# Fitting an antibody to a mixed surface on a BrnT family toxin

How can a binder cover oily side chains without stranding the charges beside them? This site on a bacterial BrnT family toxin sets tyrosine, proline and isoleucine among arginines, glutamates and exposed loop backbone. Burying the nonpolar surface is generally favorable, but polar groups that lose their water need new partners.

The target sequence is: MRYDFEWDPVKAKQNLRKHTISFQRAATIFRDPYMVSIFDEEHDETEERWVTIGIDEHHILLVVSHTFRQYSETTCTIRIISARKATTRERKQYEEGNS

The starting antibody Fv is: VH: EVQLVQSGAEVKKPGSSVKVSCKASGGTLNNHPVSWVRQAPGQGLEWMGVIMPINGNTNYAQKFQGRVTITADESTSTAYMELSSLRSEDTAVYYCARDKGSSRVLAYWGQGTLVTVSS VL: NFMLTQPHSVSESPGKTVTISCTRSSGSIGSIPVQWYQQRPGSAPTTVIYEDDKRPSGVPDRFSGSIDSSSNSASLTISGLKTEDEADYYCQSFDFSTGSLVFGGGTKLTVL

A model of the two together, with the target as the first chain:
Amino acid sequence: MRYDFEWDPVKAKQNLRKHTISFQRAATIFRDPYMVSIFDEEHDETEERWVTIGIDEHHILLVVSHTFRQYSETTCTIRIISARKATTRERKQYEEGNS
Amino acid sequence: EVQLVQSGAEVKKPGSSVKVSCKASGGTLNNHPVSWVRQAPGQGLEWMGVIMPINGNTNYAQKFQGRVTITADESTSTAYMELSSLRSEDTAVYYCARDKGSSRVLAYWGQGTLVTVSS
Amino acid sequence: NFMLTQPHSVSESPGKTVTISCTRSSGSIGSIPVQWYQQRPGSAPTTVIYEDDKRPSGVPDRFSGSIDSSSNSASLTISGLKTEDEADYYCQSFDFSTGSLVFGGGTKLTVL
């Protein structure tokens, strides 16, 4: 599976200012074999919204809000919306894994 | 019920490579991390690394970094572990293992594959 | 990163109770779930406790797990010991700083 990452540059700058996390760094959690993705049913019929919890390249647990679109058997697009460090509760969720 | 079936025992010379297979039957590997764990004769369990088969993401124990390659074929529900530059201390039983819902719990284990490295 | 330390061996008589400890070297034992595996000679390991104190289906209730924050350890307790419980036992946790599973060194249980 190949991930193509995209994002709104304005949201990326805001996120870096607010959380000190670049979207480039946030994208690295998608290499974590133990990442946990939670579907966000609260939103649009036209695109899937997800929250993914995973370890980034610096071994810091992040929570990334993003979309997901699969357009072939081997390729998908992830649009990053926001990224921040995990809370204690989210860390426990990650440690319990996919249930 | 998922069953993990591994390839047969191998005898290897130092400096060569070995590739062990792990096939799931009665289920799939898809969204379940697959770990490789080895056990030298009379010794404990040693974690080597993990793969998420659906996306190919891996993480390796530092001890094996550069010598181990873990791969998966999602279409055949098979994971592979390749260990290169074999030495006598690599003589061990190699296990694959998978979770049942809690991804850090190794609920299903393969039968083990004995790899003997001898000169 | 951290290590999990277990006694090399423990022994006890049939019908009695044994406790196998698993001590974490750094960081809190209670911060990350602990699993316990049983391995009989010549066999692959099997799970007897997961997530500190939960038993998989088919594991007798005489197997129990616990966490002691004061000693920074997990424990596997086996009551009503049977000769079939003679095996090696491993604790396992997750090292968040490396993204790796960590096993204890293993404990050989002898039932006299």
């Amino acid at each position: 599976m190949r991930y193509d990452f995209e994002w709104d540059p304005v949201k990326a700058k805001q996120n870096l200012r607010k959380h000190t996390i670049s979207f480039q760094r946030a994208a690295t959690i998608f290499r974590d074999p133990y990442m946990v993705s939670i579907f966000d049913e609260e939103h649009d019929e036209t695109e899937e919204r997800w929250v993914t919890i995973g370890i980034d390249e610096h071994h810091i647990l992040l929570v990334v809000s993003h979309t997901f679109r699969q357009y072939s058997e081997t390729t998908c697009t992830i649009r990053i919306i926001s990224a921040r460090k995990a809370t204690t509760r989210e860390r426990k969720q990650y440690e319990e894994g996919n249930s | 019920e998922v069953q993990l079936v591994q390839s047969g025992a191998e005898v290897k010379k130092p400096g060569s490579s070995v590739k062990v297979s792990c096939k799931a039957s009665g289920g799939t590997l898809n969204n379940h991390p697959v770990s490789w764990v080895r056990q030298a004769p009379g010794q404990g369990l040693e974690w080597m690394g993990v793969i998420m088969p659906i996306n190919g993401n891996t993480n390796y124990a530092q001890k094996f970094q550069g010598r181990v390659t873990i791969t998966a074929d999602e279409s055949t529900s098979t994971a592979y572990m390749e260990l290169s530059s074999l030495r006598s201390e690599d003589t061990a039983v190699y296990y694959c293992a998978r979770d049942k819902g809690s991804s850090r719990v190794l609920a299903y284990w393969g039968q083990g594959t004995l790899v003997t490295v001898s000169s | 990163n951290f290590m999990l330390t277990q006694p090399h061996s423990v022994s006890e008589s049939p019908g009695k109770t044994v406790t196998i400890s698993c001590t974490r070297s750094s960081g809190s034992i209670g911060s990350i779930p602990v699993q316990w595996y049983q391995q009989r000679p010549g066999s692959a390991p099997t799970t007897v406790i997961y997530e500190d104190d939960k038993r998989p289906s088919g594991v007798p209730d005489r197997f129990s797990g616990s966490i002691d924050s004061s000693s920074n350890s997990a424990s596997l307790t086996i009551s009503g010991l049977k000769t079939e419980d003679e095996a090696d036992y491993y604790c396992q946790s997750f090292d968040f700083s490396t993204g790796s599973l960590v096993f204890g060194g293993g404990t050989k249980l002898t039932v006299l």

All structures here are models, and the binding effects estimated from them have not been tested by experiment.

Antibody residues carry HC for heavy chain or LC for light chain, and residues without a prefix belong to the target. Numbering runs sequentially along each chain. Each mutant is built from, and compared with, the best design so far, called the incumbent.

## 1. HC M52L and HC G101N

What happens when HC M52L in CDR-H2 is paired with HC G101N in CDR-H3? Computed binding goes down. In the starting design, HC M52 rests against target P33, while HC G101 grazes the target's tail at G97, N98 and S99. Leucine branches where methionine does not, and asparagine adds bulk where glycine has none. Either could disturb the fit, but the mutant cannot be placed reliably enough to tell.

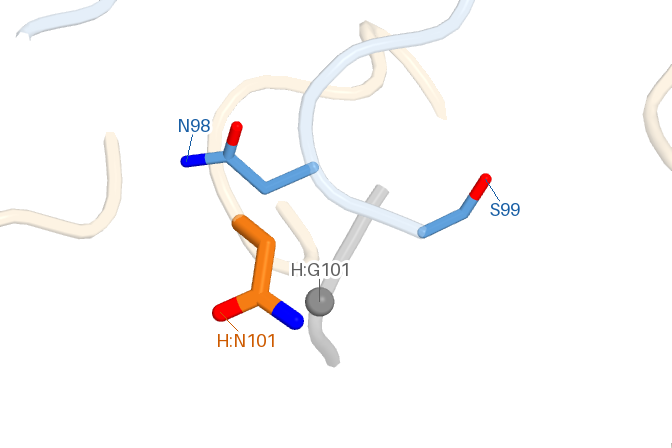
HC G101N near target N98 and S99, with the old residue in gray, the new in orange and the target's residues in blue. Only one of the repeated predictions is pictured each time, with dashes for its possible hydrogen bonds; the discussion ignores those that don't recur across predictions.

## 2. LC L101M

Does CDR-L3 benefit from the more flexible side chain of LC L101M? The change is predicted to destabilize the complex. The original leucine only brushes target Y34, and the mutant's binding geometry is uncertain, so the contacts do not explain the loss.

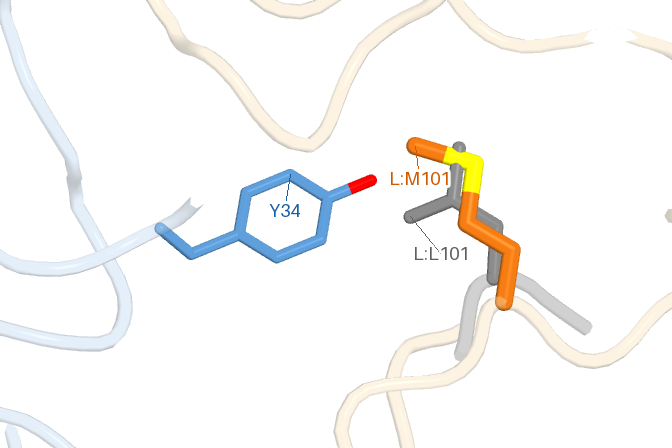
LC L101M beside target Y34.

## 3. LC F96Y

How much does the hydroxyl added by LC F96Y in CDR-L3 matter? Computed binding goes up sharply, and this mutant becomes the incumbent. Phenylalanine lies against target I55, L61, R91 and Y94. Tyrosine keeps most of that packing, trades L61 for E95 and hydrogen bonds to R91. A ring with a polar tip plausibly suits this border between oily and charged surface. The heavy chain also gains hydrogen bonds, from HC S35 to Y34, HC S103 to the G97 backbone and HC R104 to the Y34 backbone.

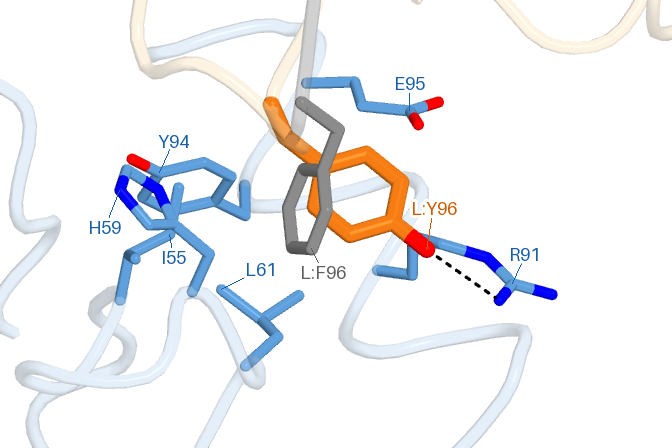
LC F96Y among target I55, H59, L61, R91, Y94 and E95.

## 4. LC F94G

What follows when LC F94G removes a nearby ring in CDR-L3? It is predicted to destabilize the complex severely. The phenylalanine contacts target Y34 and Y94, bridging a loop and a helix. No dependable arrangement emerges for the mutant, but glycine probably leaves a hollow between these tyrosines and may loosen its own loop.

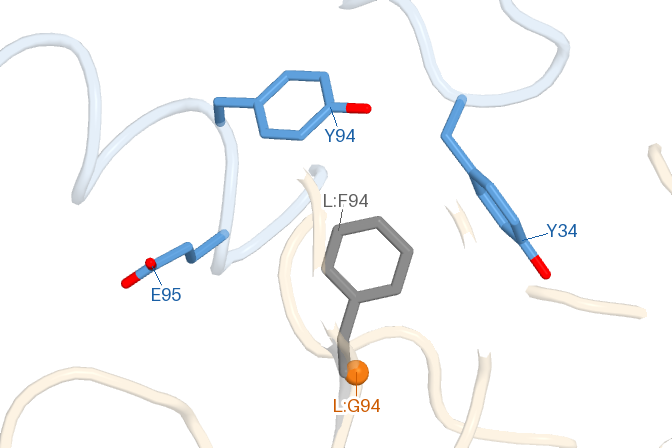
LC F94G laid onto the incumbent's pose, with target Y34, Y94 and E95.

## 5. HC S102N

Is the longer polar side chain of HC S102N useful in CDR-H3? Computed binding goes down. Serine hydrogen bonds to the backbone of target E96, whereas asparagine bonds to the backbone of Y34 and M35 and leans on Y34. Other contacts form too, but hydrogen bonds disappear between HC S35 and Y34, HC I54 and M1, and HC N55 and Y3. The rearrangement seems to cost more than it returns.

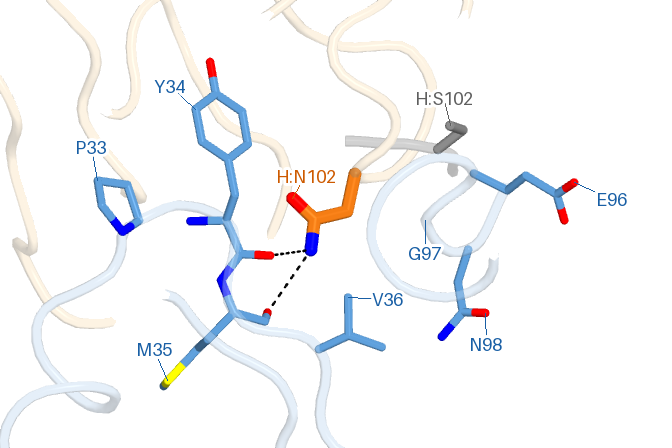
HC S102N with target Y34, M35, E96 and their neighbors.

## 6. HC M52L

How does HC M52L fare alone? It is predicted to destabilize the complex. Methionine and leucine both meet target P33 from CDR-H2, so no lost partner accounts for the result. The flexible, unbranched methionine may simply follow the proline ring more closely.

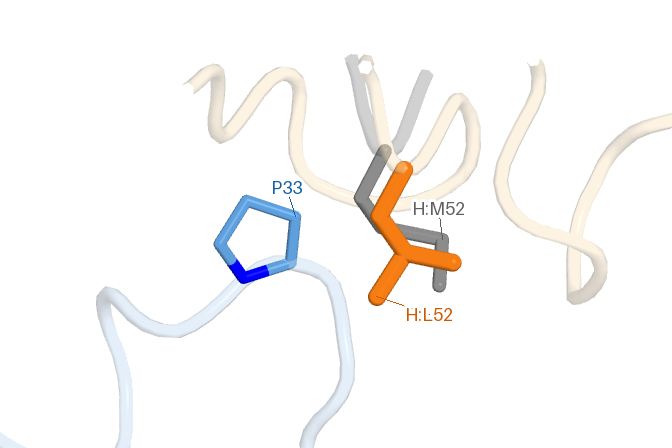
HC M52L against target P33.

## 7. LC Y96E

What does a negative charge do in CDR-L3, introduced by LC Y96E? Computed binding goes down steeply. Glutamate could in principle pair with target R91, but it gives up the ring that covers I55 and Y94 and may be repelled by E95. These explanations remain inferences, since the mutant has no trustworthy bound model.

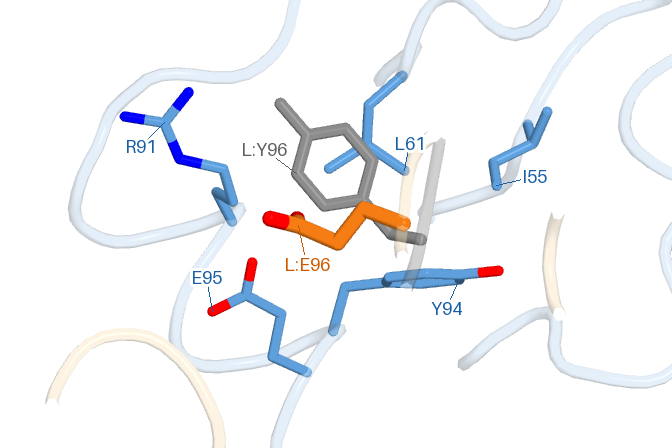
LC Y96E overlaid on the incumbent's pose, with target I55, L61, R91, Y94 and E95.

## 8. LC Y96H

And if LC Y96H puts a different polar ring there? This change is predicted to destabilize the complex greatly, and the mutant's placement is unresolved. Histidine can hydrogen bond, but it is smaller and less hydrophobic than tyrosine. Spanning target I55, R91, Y94 and E95 appears to call for both a large nonpolar face and a polar tip.

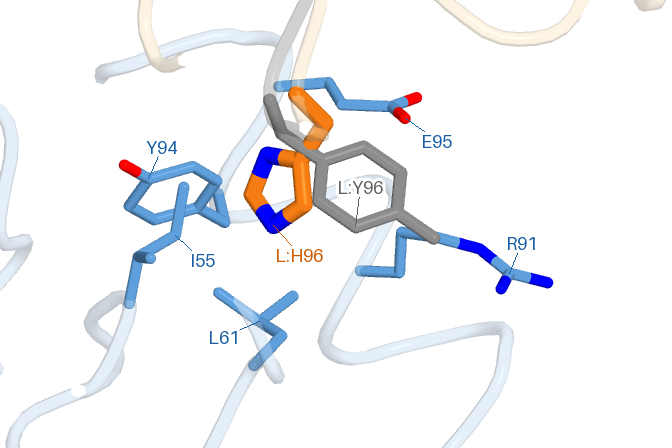
LC Y96H overlaid on the incumbent's pose, with target I55, L61, R91, Y94 and E95.

## 9. LC I32S and LC P33L

What comes of changing adjacent CDR-L1 residues with LC I32S and LC P33L? Computed binding goes up, and both changes enter the incumbent. LC position 32 only skims target E95 before and after. The proline at LC position 33 touches E95 and E96, while leucine lies against E95 and hydrogen bonds to it through the antibody backbone.

Replacing proline frees a backbone NH, a plausible source of the gain, although neither change is tested alone. HC R104 also gains contacts with Y94 and E95, while heavy-chain hydrogen bonds to M1, Y3 and Y34 are lost.

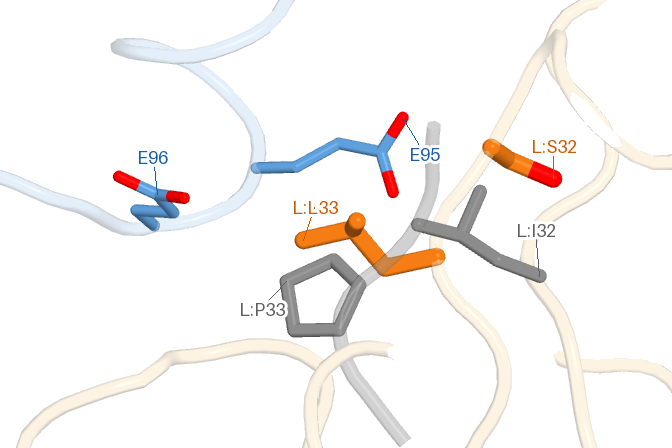
LC P33L and LC I32S beside target E95 and E96.

## 10. LC G99I

Does adding hydrophobic bulk to CDR-L3 with LC G99I make a difference? Computed binding stays about level, so the incumbent keeps its glycine. That residue hardly reaches target Y34 and I55, whereas isoleucine settles against both and against P33. Contacts between HC R104 and E95 and between LC E51 and E96 drop out, perhaps offsetting the extra packing.

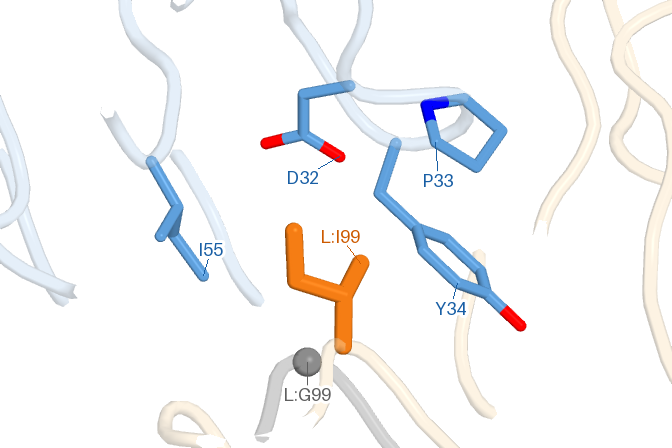
LC G99I near target D32, P33, Y34 and I55.

## 11. HC D99H and LC G99I

What if LC G99I comes together with HC D99H in CDR-H3? The pair is predicted to stabilize the complex and is carried forward. The aspartate has no consistent target partner, but histidine lies against Y34, and the isoleucine contacts Y34 and I55. HC S102 gains hydrogen bonding to the N98 backbone, and HC S103 meets E96.

Since LC G99I alone is about neutral, the histidine seems responsible, by itself or in cooperation with the isoleucine. Its ring may be a better neighbor for Y34 than a carboxylate is.

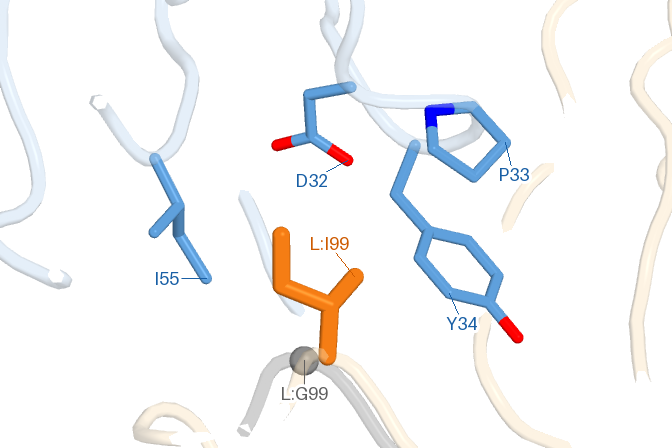
LC G99I in the paired mutant, with target D32, P33, Y34 and I55.

## 12. HC R104I and LC L33H

How does the complex respond to HC R104I in CDR-H3 with LC L33H in CDR-L1? Computed binding goes down. Arginine stretches along target Y34, Y94 and E95 and hydrogen bonds to the backbone of Y94 and E95. Isoleucine retains Y34 and E95, with a backbone bond to the latter, but loses Y94. Histidine adds contacts with K92 and E96 and further hydrogen bonding to E95. Losing arginine's reach may outweigh these additions, though the two effects cannot be separated.

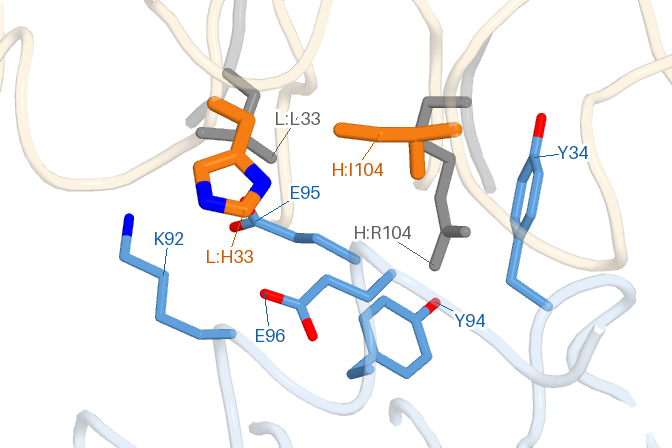
HC R104I and LC L33H with target Y34, K92, Y94, E95 and E96.

## 13. HC M52L and LC F94Y

What does another CDR-L3 hydroxyl, from LC F94Y, do alongside HC M52L? Together they are predicted to destabilize the complex. Tyrosine preserves phenylalanine's contacts with target Y34, I55 and Y94, reaches E95 and hydrogen bonds to Y94. The leucine still touches P33. Because HC M52L is unfavorable alone in an earlier incumbent, the loss cannot be pinned on the tyrosine.

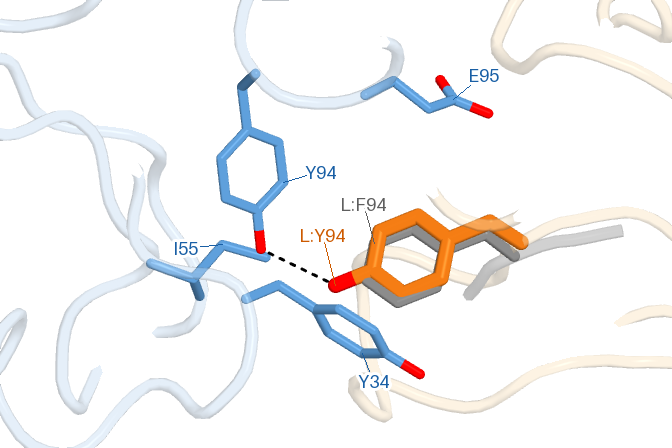
LC F94Y among target Y34, I55, Y94 and E95.

## 14. LC S32G and LC I99V

Does trimming CDR-L1 and CDR-L3 with LC S32G and LC I99V matter? Computed binding is essentially unchanged, and the incumbent stays. Glycine, like serine, makes only glancing contact with target E95, and valine covers Y34 and I55 as isoleucine does. The removed atoms appear to contribute little.

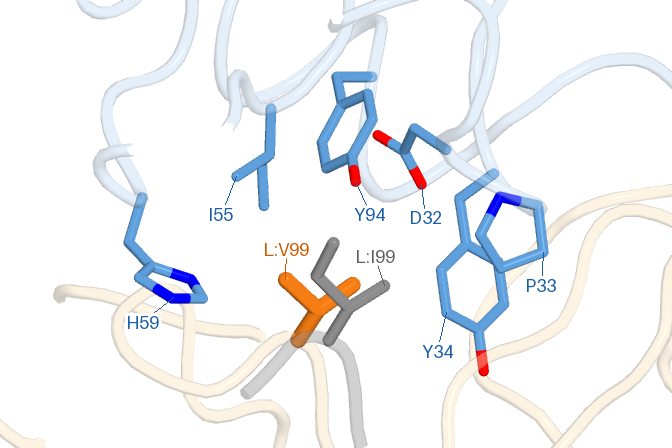
LC I99V with target Y34, I55 and surrounding residues.

## 15. HC R104G and LC S97R

What if HC R104G takes an arginine out of CDR-H3 while LC S97R adds one to CDR-L3? Computed binding goes down by a wide margin. Glycine keeps none of the hold on target Y34, Y94 and E95, and the new arginine merely repeats serine's backbone hydrogen bond to H59. HC S102 switches from N98 to Y94, and HC N59 leaves P33. The missing heavy-chain side chain is the likelier cause, although it is not isolated here.

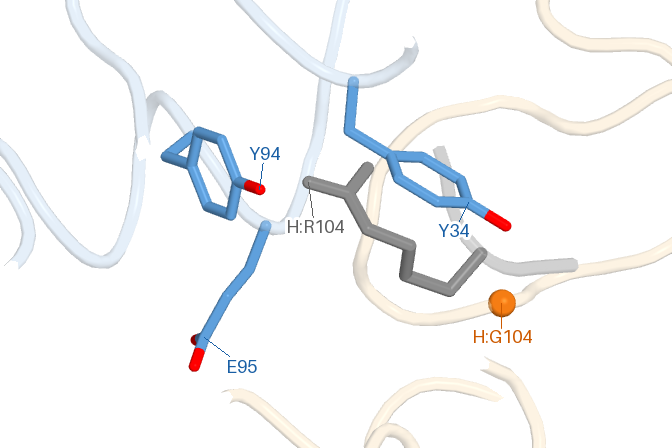
HC R104G beside target Y34, Y94 and E95.

## 16. LC F94I

Can a branched hydrophobic side chain replace a CDR-L3 ring, as in LC F94I? The change is predicted to destabilize the complex strongly. Phenylalanine spans target Y34, I55 and Y94, but isoleucine reaches only Y34. The backbone bond from LC L33 to E95 also goes, as do contacts from HC N59 to P33 and HC S103 to E96. Together with the glycine mutant, this suggests that the position needs the breadth of a ring.

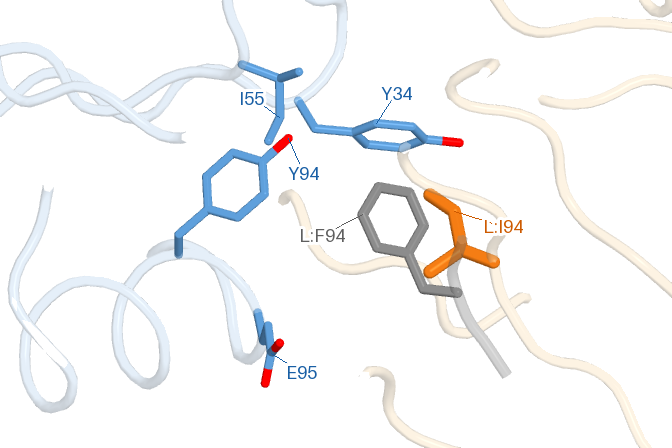
LC F94I among target Y34, I55, Y94 and E95.

## 17. HC R104V and LC K54F

Where does HC R104V lead when combined with LC K54F in CDR-L2? Computed binding goes down. Valine touches target Y34 and E95 and makes a backbone bond to E95, but lacks arginine's contact with Y94. The lysine sits at the fringe of E96, and phenylalanine finds no lasting partner. LC S31 also loses its backbone bond to R91. Both changes remove positive charge near target glutamates, so either may contribute.

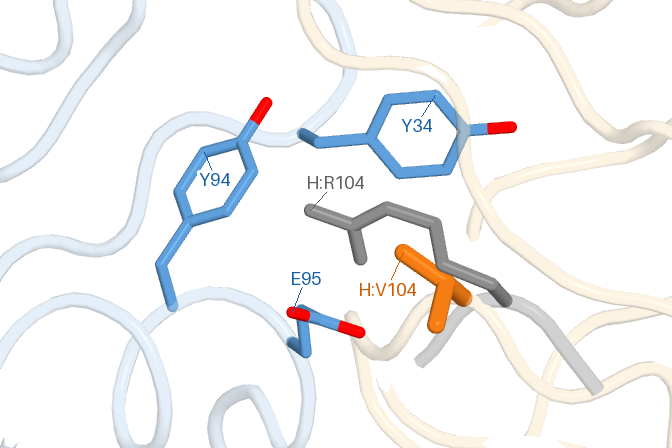
HC R104V beside target Y34, Y94 and E95.

## 18. HC N59W

What does a large aromatic side chain bring to CDR-H2 in HC N59W? Computed binding hardly moves, and the change is not kept. Asparagine touches target P33, while tryptophan spreads across D32, P33, Y34 and I55. Meanwhile LC F94 loses Y94, LC I99 shifts from Y34 to H59, and LC S31 loses its bond to R91. The tryptophan seems to gain its surface at the light chain's expense.

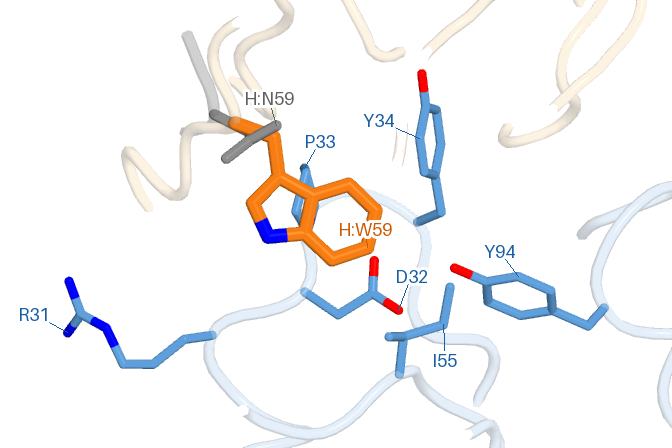
HC N59W with target R31, D32, P33, Y34, I55 and Y94.

## What the predictions favor at this site

The best design overall is mutant 11, which carries HC D99H with LC I32S, LC P33L, LC F96Y and LC G99I. Its computed binding is far above that of the start, and its interface is modeled with confidence.

Its sequence is: VH: EVQLVQSGAEVKKPGSSVKVSCKASGGTLNNHPVSWVRQAPGQGLEWMGVIMPINGNTNYAQKFQGRVTITADESTSTAYMELSSLRSEDTAVYYCARHKGSSRVLAYWGQGTLVTVSS VL: NFMLTQPHSVSESPGKTVTISCTRSSGSIGSSLVQWYQQRPGSAPTTVIYEDDKRPSGVPDRFSGSIDSSSNSASLTISGLKTEDEADYYCQSFDYSTISLVFGGGTKLTVL

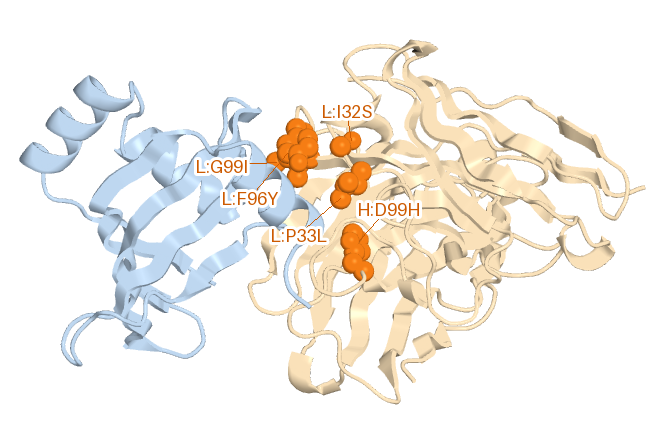
The whole final complex, with the target in pale blue, the binder in pale orange and side chains that differ from the start as orange spheres.

The predictions favor aromatic rings in CDR-L3 most clearly. LC F94 bridges target Y34, I55 and Y94, and LC Y96 combines packing with a hydrogen bond to the charged rim, reaching E95 in the final model. Around target P33 and Y34, they favor methionine at HC position 52 and histidine at HC position 99, accompanied by isoleucine or valine at LC position 99.

Along the target helix, the preferred designs offer hydrogen bond donors: the long HC R104 for the backbone of Y94 and E95, and the LC L33 backbone for E95. Both preferences rest on paired changes.

The models argue against glycine or isoleucine at LC position 94, glutamate or histidine at LC position 96, leucine at HC position 52, asparagine at HC position 102, methionine at LC position 101 and, less certainly, shortening HC R104. Extra bulk is expected to bring little when it displaces contacts that neighboring residues already make.